The target was a DUF3293 domain-containing protein from Xanthomonadaceae.

Target sequence: MNDQHSIDDARLITLLHAYLAARYRWQSRSDWHDVVIGLPTPGLDLRYPDASSYGLLSAWNPQSDVRAPTENRRADKALEAELAATGLPCIPAFASAADRSWREPSWIVFGMQVEAFDALARRFGQLGTLWWRRESPVRLRMDARRPEGLEGDSDVDWLR

Starting nanobody, numbered sequentially rather than by an antibody scheme: QVQLVETGGGLVQPGGSLRLSCAASGFTGSKSYMGWARQVPGKGLEWVSYITPSGNIYYQDSVKGRFTISRDNAKSTVYLQMNSLKPEDTAVYYCATFYYDEKTDEVYESWGQGTQVTVSS

Modelled complex:
Amino acid sequence: MNDQHSIDDARLITLLHAYLAARYRWQSRSDWHDVVIGLPTPGLDLRYPDASSYGLLSAWNPQSDVRAPTENRRADKALEAELAATGLPCIPAFASAADRSWREPSWIVFGMQVEAFDALARRFGQLGTLWWRRESPVRLRMDARRPEGLEGDSDVDWLR
Amino acid sequence: QVQLVETGGGLVQPGGSLRLSCAASGFTGSKSYMGWARQVPGKGLEWVSYITPSGNIYYQDSVKGRFTISRDNAKSTVYLQMNSLKPEDTAVYYCATFYYDEKTDEVYESWGQGTQVTVSS
């Protein structure tokens, strides 16, 4: 029992730090714009004045477990189709490691209620996502229990 | 073309106060973010405080309770009142704005030249 809990917590902490250090971006007509945990997104707020909230998620590599590119592309098409079915506006985004060792296509959906957004992310097995209200700081959402002994981070929401 | 001019920097003792001013010209109202960032020696650029288009105000945790941002829309000026200054507040302070230009369909950012604040006994 205890060994599995220790391994799960250690991996969870490693992934948390990776998500906090990752680079999240979206592209306007001619420029890339960062989405930074703990800061607002002036570019989104100003370009999309009717957006009430934003949710950034990927369908790639559920639980950060690497899998074949064809599986990831299939999941990405499924996520796109689910987002389209909501009728909510969405735009492409990207997440990548700070050192550019990996890159994942992602989506930003506008106006999705946080409960529906978390349910969507869980269906695609995504451990970490971003969600924030317009003009408010970006928050990292972790679909897990916060490990014992880890201090809370004011920019991180633990969902379990 | 948005132009920003900062004033109010200088040398002050720990515990002292300074008021920074940033006058903006060339942009067309309250549909912008306005605020202050700082460049601490040997570190990267970090946001200090900002006012959103709807008038919401945010502060970096390390300055909350000591710094106050305000805006005079009639003068297109944003202020940063800095009280209880500490040596770690020593930095070049930059005024910045983000605005959307419908003609180009782009978000632009403009920065002032910066004003030095030095907190030292």

All structures and outcomes here are computed predictions, and none was tested at the bench.

## Round 1

The sequence containing Thr52Phe + Glu106Tyr + Val107Tyr was predicted to bind far more loosely than the starting nanobody, the initial reference. In CDR2, Phe52 lay against the target's Pro40 and Glu135 but lacked threonine's hydrogen bond to Glu135. In CDR3, Tyr106 traded hydrogen bonds with target Ser28 and Ser30 for contact with Arg29, while Tyr107 exchanged target Leu46 for His33. The added bulk probably could not repay the lost polar bonds.

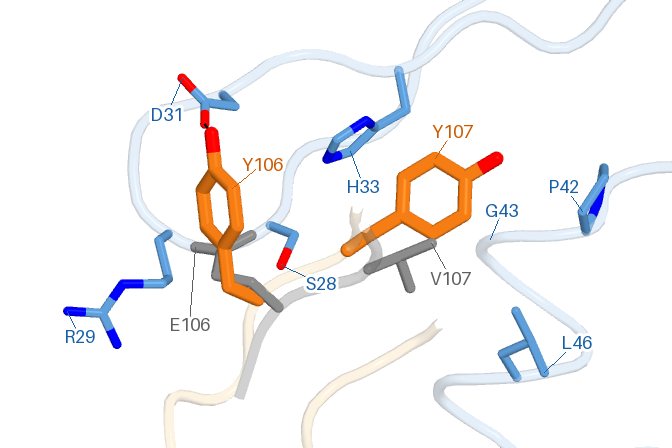
Val107Tyr and Glu106Tyr, with old side chains gray, new ones orange, and target residues including Ser28, Arg29, His33 and Leu46 blue. The close-ups each come from a single predicted structure, whose polar contacts are dashed; the description keeps to bonds found in a majority of the models.

## Round 2

For Tyr33Leu + Tyr100Phe + Val107Asn, the predicted effect on binding was strongly unfavorable. No reliable binding geometry emerged, so only the old contacts could be read. Tyr33, in CDR1, had covered the target's Pro40, Pro42, Asp45 and Leu46 and hydrogen-bonded to Asp45, while Tyr100 and Val107 also met Leu46. I suspected that the nonpolar patch had lost too much cover.

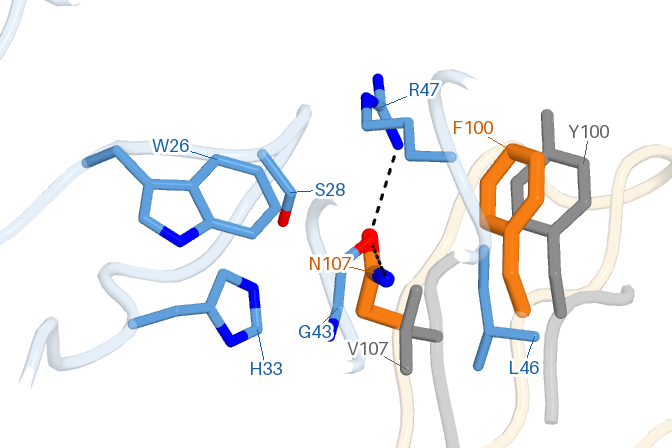
Val107Asn and Tyr100Phe with target Trp26, His33, Gly43, Leu46 and Arg47.

## Round 3

According to the prediction, the Tyr58Ile + Tyr100Trp + Asp105Gln variant bound about as well as the reference, which stayed in place. Ile58, in CDR2, gave up hydrogen bonds to target Ser136 and the Glu135 backbone but reached Pro40. Trp100 kept tyrosine's contacts with target Leu46 and Arg47. Gln105 lost the salt bridge to Arg47, and Glu106 let go of target Ser30. Either these polar bonds were dispensable or new packing offset them.

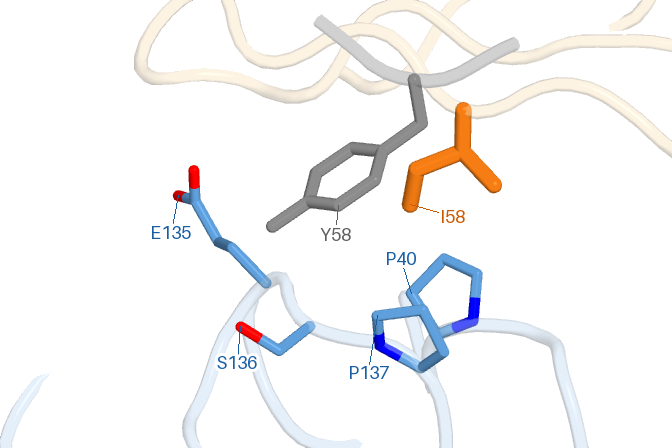
Tyr58Ile with target Pro40, Glu135, Ser136 and Pro137.

## Round 4

The binder with Tyr58Leu + Phe98Val + Thr104Tyr was predicted to outbind the reference and replaced it. Leu58 traded tyrosine's contacts along target residues 135 to 137 for Pro40. In CDR3, Val98 kept target Pro42 and added Leu46, which Val107 left for the target's His33. Tyr104 hydrogen-bonded through its backbone to target Arg29, which threonine had only grazed. The aliphatic side chains plausibly fitted the nonpolar surface better, although no substitution could be credited alone.

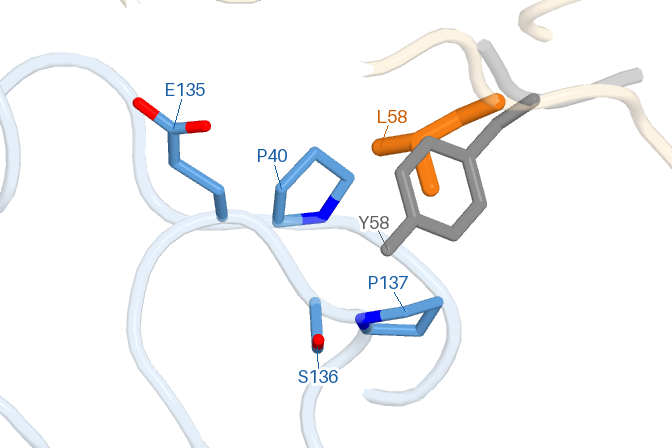
Tyr58Leu with target Pro40, Glu135, Ser136 and Pro137.

## Round 5

As I read the prediction, Tyr104Asp + Glu106Tyr + Val107Pro was a loss for binding. Asp104 lost the backbone bond to target Arg29 and formed no salt bridge in return. Tyr106 replaced a like-charge approach to the target's Asp31 with a hydrogen bond, but surrendered the bonds to Ser28 and Ser30. Pro107 kept valine's contacts. The original hold on this target loop seemed worth more than relief of the repulsion.

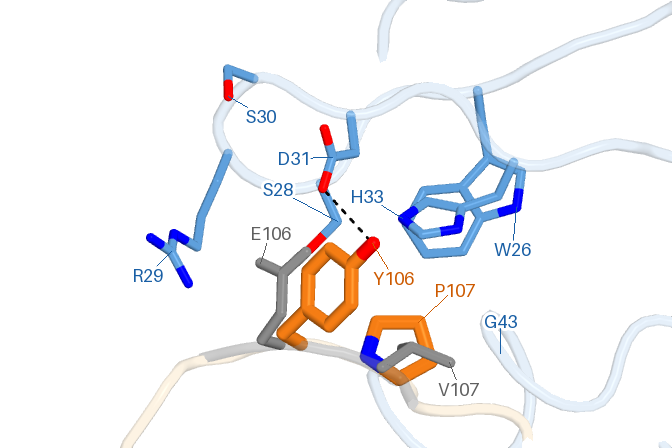
Glu106Tyr and Val107Pro with target Ser28, Arg29, Ser30, Asp31, His33 and Gly43.

## Round 6

The Tyr33Arg + Pro53Leu mutant was expected to bind far less avidly than the reference, and it could not be placed reliably on the target. Arginine might in principle have paired with target Asp45, but it removed the ring covering Pro40, Pro42 and Leu46. Replacing Pro53, which had touched target Glu135, may also have loosened CDR2.

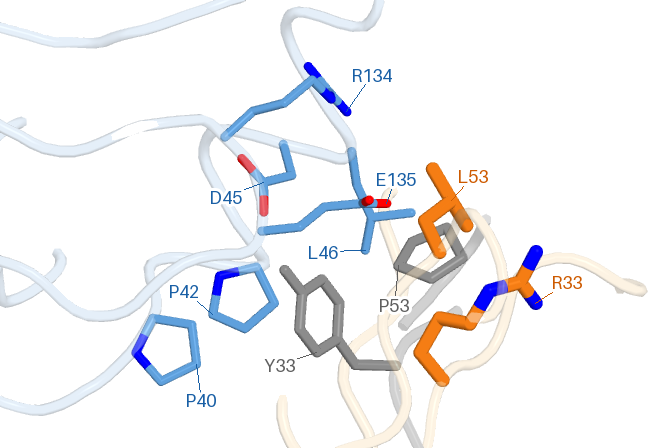
Tyr33Arg and Pro53Leu with target Pro40, Pro42, Asp45, Leu46 and Glu135.

## Round 7

The sequence containing Tyr33Glu + Ser54Thr + Leu58Phe was predicted to bind much more loosely than the reference. Its placement was again uncertain. Glutamate would have brought negative charge to a largely nonpolar patch beside the target's Asp45, which seemed the likeliest problem. The other substitutions added bulk where Ser54 had hydrogen-bonded to target Glu135 and Leu58 had met Pro40.

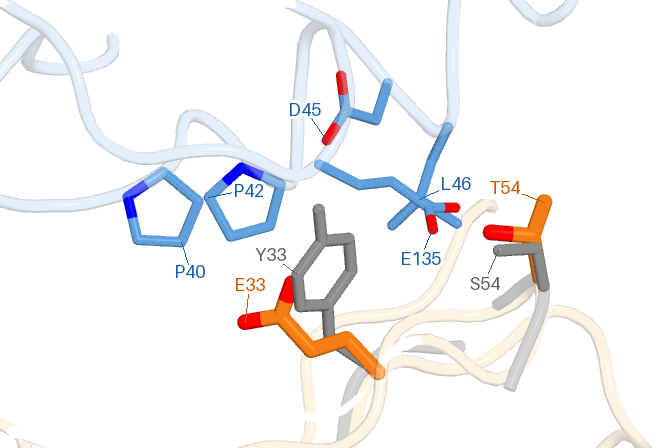
Tyr33Glu and Ser54Thr, laid onto the earlier design's pose, with target Pro40, Pro42, Asp45, Leu46 and Glu135.

## Round 8

For Tyr33Trp + Thr52Ser, the computed effect on binding was favorable, and this design became the reference. Trp33 gave up the hydrogen bond to target Asp45 but kept Pro40, Pro42 and Leu46 and extended to Glu135. Ser52 preserved the hydroxyl bond to Glu135, while the binder's Asn56 switched from that residue's side chain to its backbone. I inferred that the broader ring covered the patch better, perhaps with serine making room, though the two were never separated.

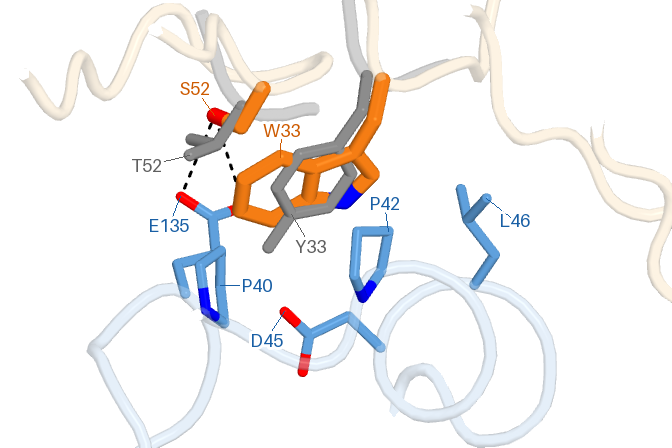
Tyr33Trp and Thr52Ser with target Pro40, Pro42, Asp45, Leu46 and Glu135.

## Round 9

According to the prediction, the Lys31Met + Tyr100Glu + Tyr104Glu variant bound far worse than the reference. Met31, in CDR1, only brushed target Leu46, as lysine had. Glu100 formed a salt bridge with target Arg47 but abandoned the ring's packing against Leu46 and Arg47, and Glu104 lost the backbone bond to Arg29. An exposed ion pair was probably poor compensation for these losses.

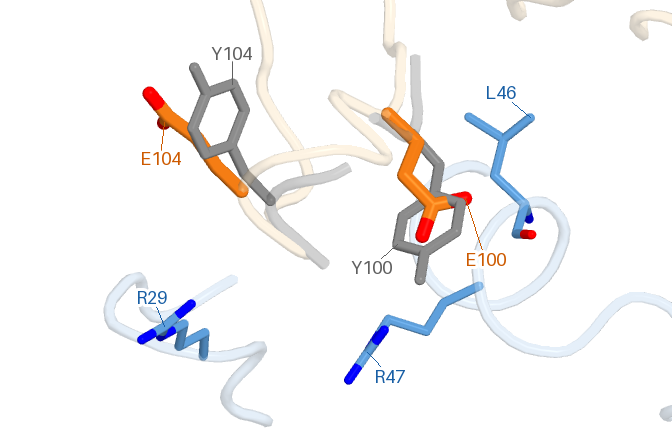
Tyr100Glu and Tyr104Glu with target Arg29, Leu46 and Arg47.

## Round 10

The binder with Val98Asn + Tyr104Trp was predicted to fall far short of the reference. Asn98 still met target Pro42 but lost Leu46, and it put an amide, which is costly to dehydrate, against nonpolar surface. Trp104 lost the backbone bond to target Arg29, so an aromatic ring alone did not appear sufficient to preserve it.

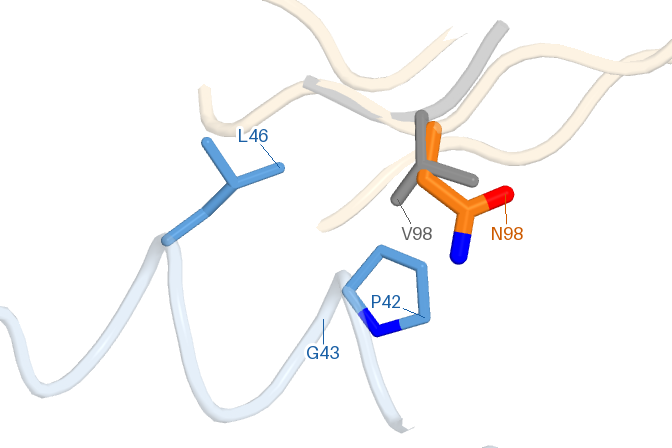
Val98Asn with target Pro42, Gly43 and Leu46.

## Round 11

To my eye, Ser32Phe + Ser54Arg + Glu106Thr was a large predicted loss for binding. Phe32, in CDR1, lost serine's faint touch on target Leu46. Arg54 gave up the hydrogen bond to target Glu135 and sat near Arg134, a like charge. Thr106 seemed too short to keep glutamate's bonds to target Ser28 and Ser30. Polar contacts were thus weakened on both sides of the nonpolar patch.

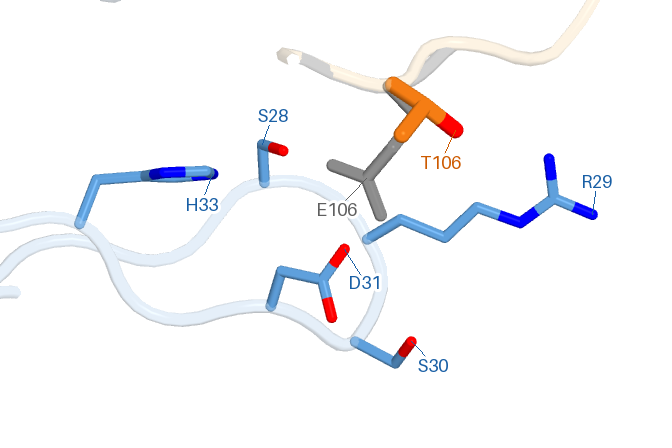
Glu106Thr with target Ser28, Arg29, Ser30, Asp31 and His33.

## Round 12

The Ser32Thr + Glu106Ala + Val107Pro mutant was expected to bind much less avidly than the reference. Ala106 could not hydrogen-bond to target Ser28 and Ser30 as glutamate had, and new bonds from the binder's Asp105 to Ser28 and Arg29 apparently did not compensate. Pro107 kept most of valine's contacts, while Thr32 and Val98 both lost touch with target Leu46.

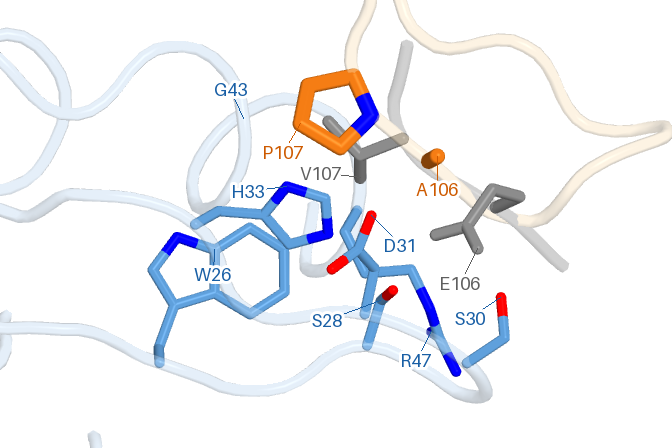
Val107Pro and Glu106Ala with target Trp26, Ser28, Ser30, Asp31, His33 and Gly43.

## Round 13

The sequence containing Ser32Ala + Glu102Pro + Tyr104Lys was predicted to bind more loosely than the reference. Ala32 lost a marginal contact with target Leu46, and position 102 in CDR3 stayed clear of the target. Lys104 lost the backbone bond to target Arg29, as aspartate, glutamate and tryptophan had. Tyrosine may therefore have favored the loop shape that bond needed.

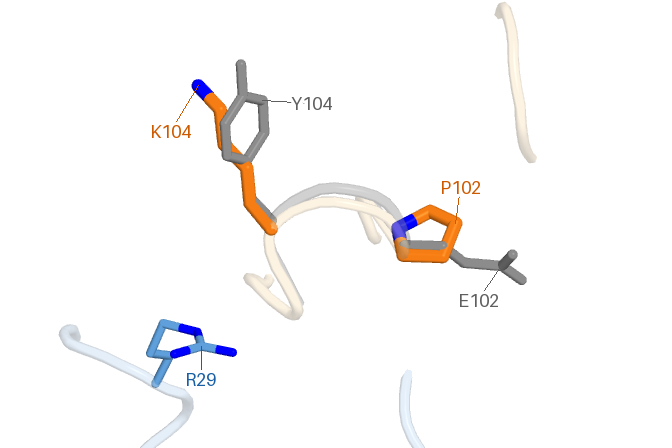
Tyr104Lys and Glu102Pro with target Arg29.

## Round 14

For Tyr50Arg + Pro53Ile + Tyr100Arg, the predicted effect on binding was strongly unfavorable. Arg50, in CDR2, kept target Pro40 and added a hydrogen bond to the Glu135 backbone, while Ile53 lost proline's slight contacts. Arg100 bonded to the backbone of target Arg47 but brought like charges together and left Leu46. Repulsion and lost aromatic cover probably outweighed the new bonds.

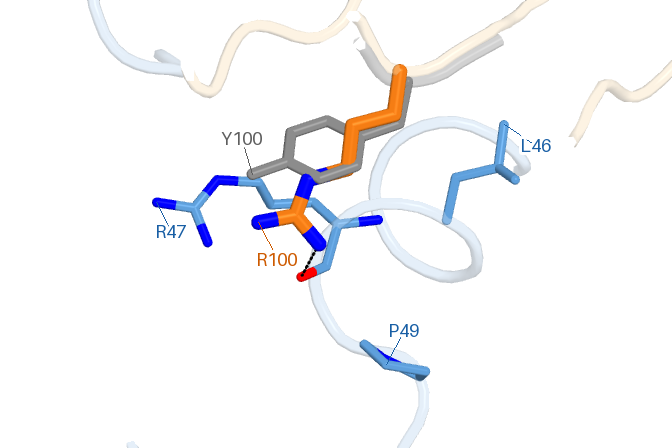
Tyr100Arg with target Leu46, Arg47 and Pro49.

## Round 15

According to the prediction, the Gly29Phe + Gly55Asp + Ile57Ala variant bound better than the reference, and it was carried forward. None of these CDR1 and CDR2 positions held a lasting contact with the target, before or after. Elsewhere, Glu106 gained a hydrogen bond to the backbone of target Arg29. Replacing glycines can restrain loops, but the contacts did not really explain this gain.

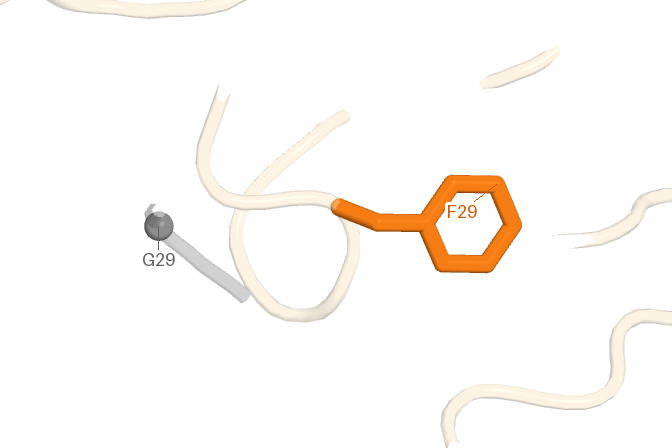
Gly29Phe, with the old binder laid onto the new pose and no target residue close enough to draw.

## Round 16

The binder with Ser54Tyr + Leu58Ala + Val107Phe was predicted to underperform the reference badly, and it yielded no trustworthy complex. Ser54 had hydrogen-bonded to target Glu135, Leu58 had covered Pro40, and Val107 had rested against the target's His33 and Gly43. Rings may have crowded the sites at 54 and 107, while alanine offered Pro40 little surface.

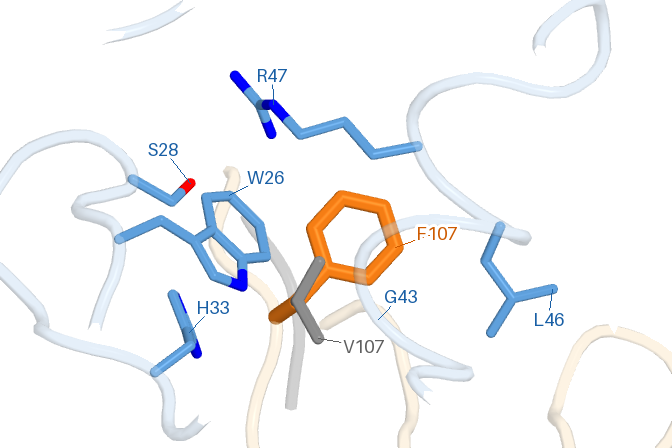
Val107Phe with target Trp26, Ser28, His33, Gly43, Leu46 and Arg47.

## Round 17

I read Trp33Lys + Tyr50His + Leu58Thr as a large predicted loss for binding. The nanobody adopted a different pose, in which none of the new residues held onto the target. All three old side chains had converged on target Pro40, with Tyr50 also covering Leu39. Making them smaller and more polar together probably dismantled the hydrophobic center of the interface.

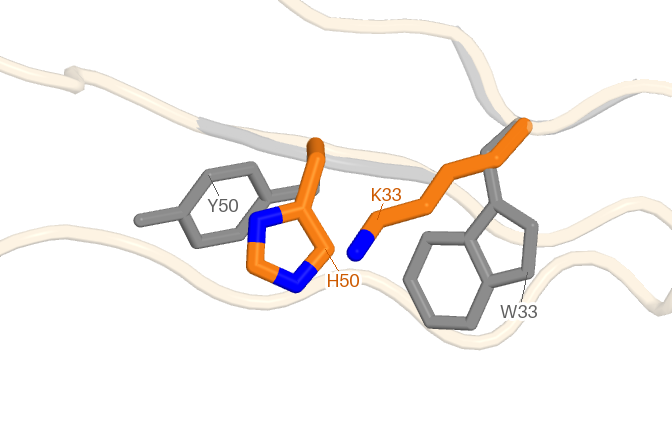
Trp33Lys and Tyr50His, with the old binder laid onto the new pose and no target residue close enough to draw.

## Round 18

The Glu102Pro + Lys103Ala mutant was expected to bind about as avidly as the reference and was not kept. Neither CDR3 position engaged the target before or after, although Glu106 picked up a hydrogen bond to the target's His33. Tolerance of Pro102 here suggested that the loss in round 13 came from position 32 or 104.

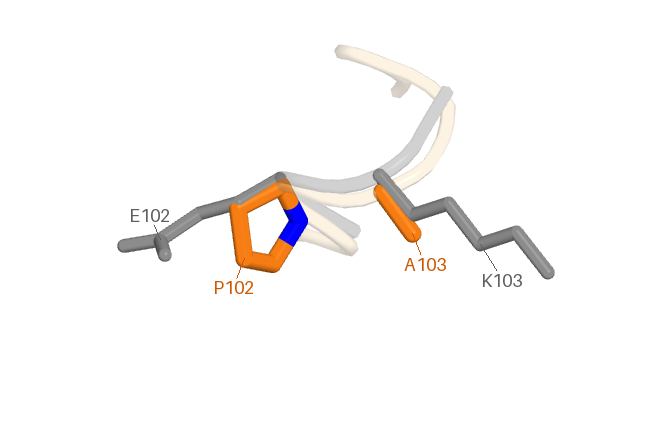
Lys103Ala and Glu102Pro, with no target residue close enough to draw.

## What the predictions favored

The best design came from round 15 and carried Gly29Phe + Tyr33Trp + Thr52Ser + Gly55Asp + Ile57Ala + Tyr58Leu + Phe98Val + Thr104Tyr. It was predicted to bind far better than the start, with a confidently modelled interface.

Final sequence: QVQLVETGGGLVQPGGSLRLSCAASGFTFSKSWMGWARQVPGKGLEWVSYISPSDNALYQDSVKGRFTISRDNAKSTVYLQMNSLKPEDTAVYYCATVYYDEKYDEVYESWGQGTQVTVSS

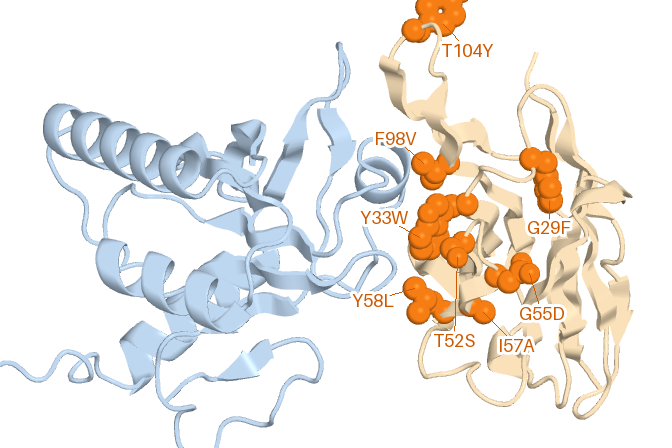
The whole final complex, with the target pale blue, the binder pale orange, and side chains that differ from the start as orange spheres.

The predictions favored broad nonpolar cover over the target's Leu39, Pro40, Pro42 and Leu46. On the binder, that meant a large aromatic at 33, framework Trp47 and Tyr50 alongside, aliphatic residues at 58 and 98, and an aromatic at 100 against target Leu46 and Arg47. A compact valine suited 107, beside the target's His33 and Gly43.

Around this center they favored hydrogen bonds. Small hydroxyl side chains at binder positions 52 and 54, with Asn56, held target Glu135. Glu106 held the target loop from Ser28 to Asp31 despite the nearby like charge, and Tyr104 reached Arg29 through its backbone. The salt bridge from Asp105 to target Arg47 appeared less essential.

Since substitutions always came in groups, the cautions rested on recurring patterns. The predictions argued against charge at binder positions 33, 100 and 104, a polar residue at 98, bulk at 52, 54 and 107, and replacing Glu106. Above all, they disfavored trading nonpolar cover for a seemingly complementary charge.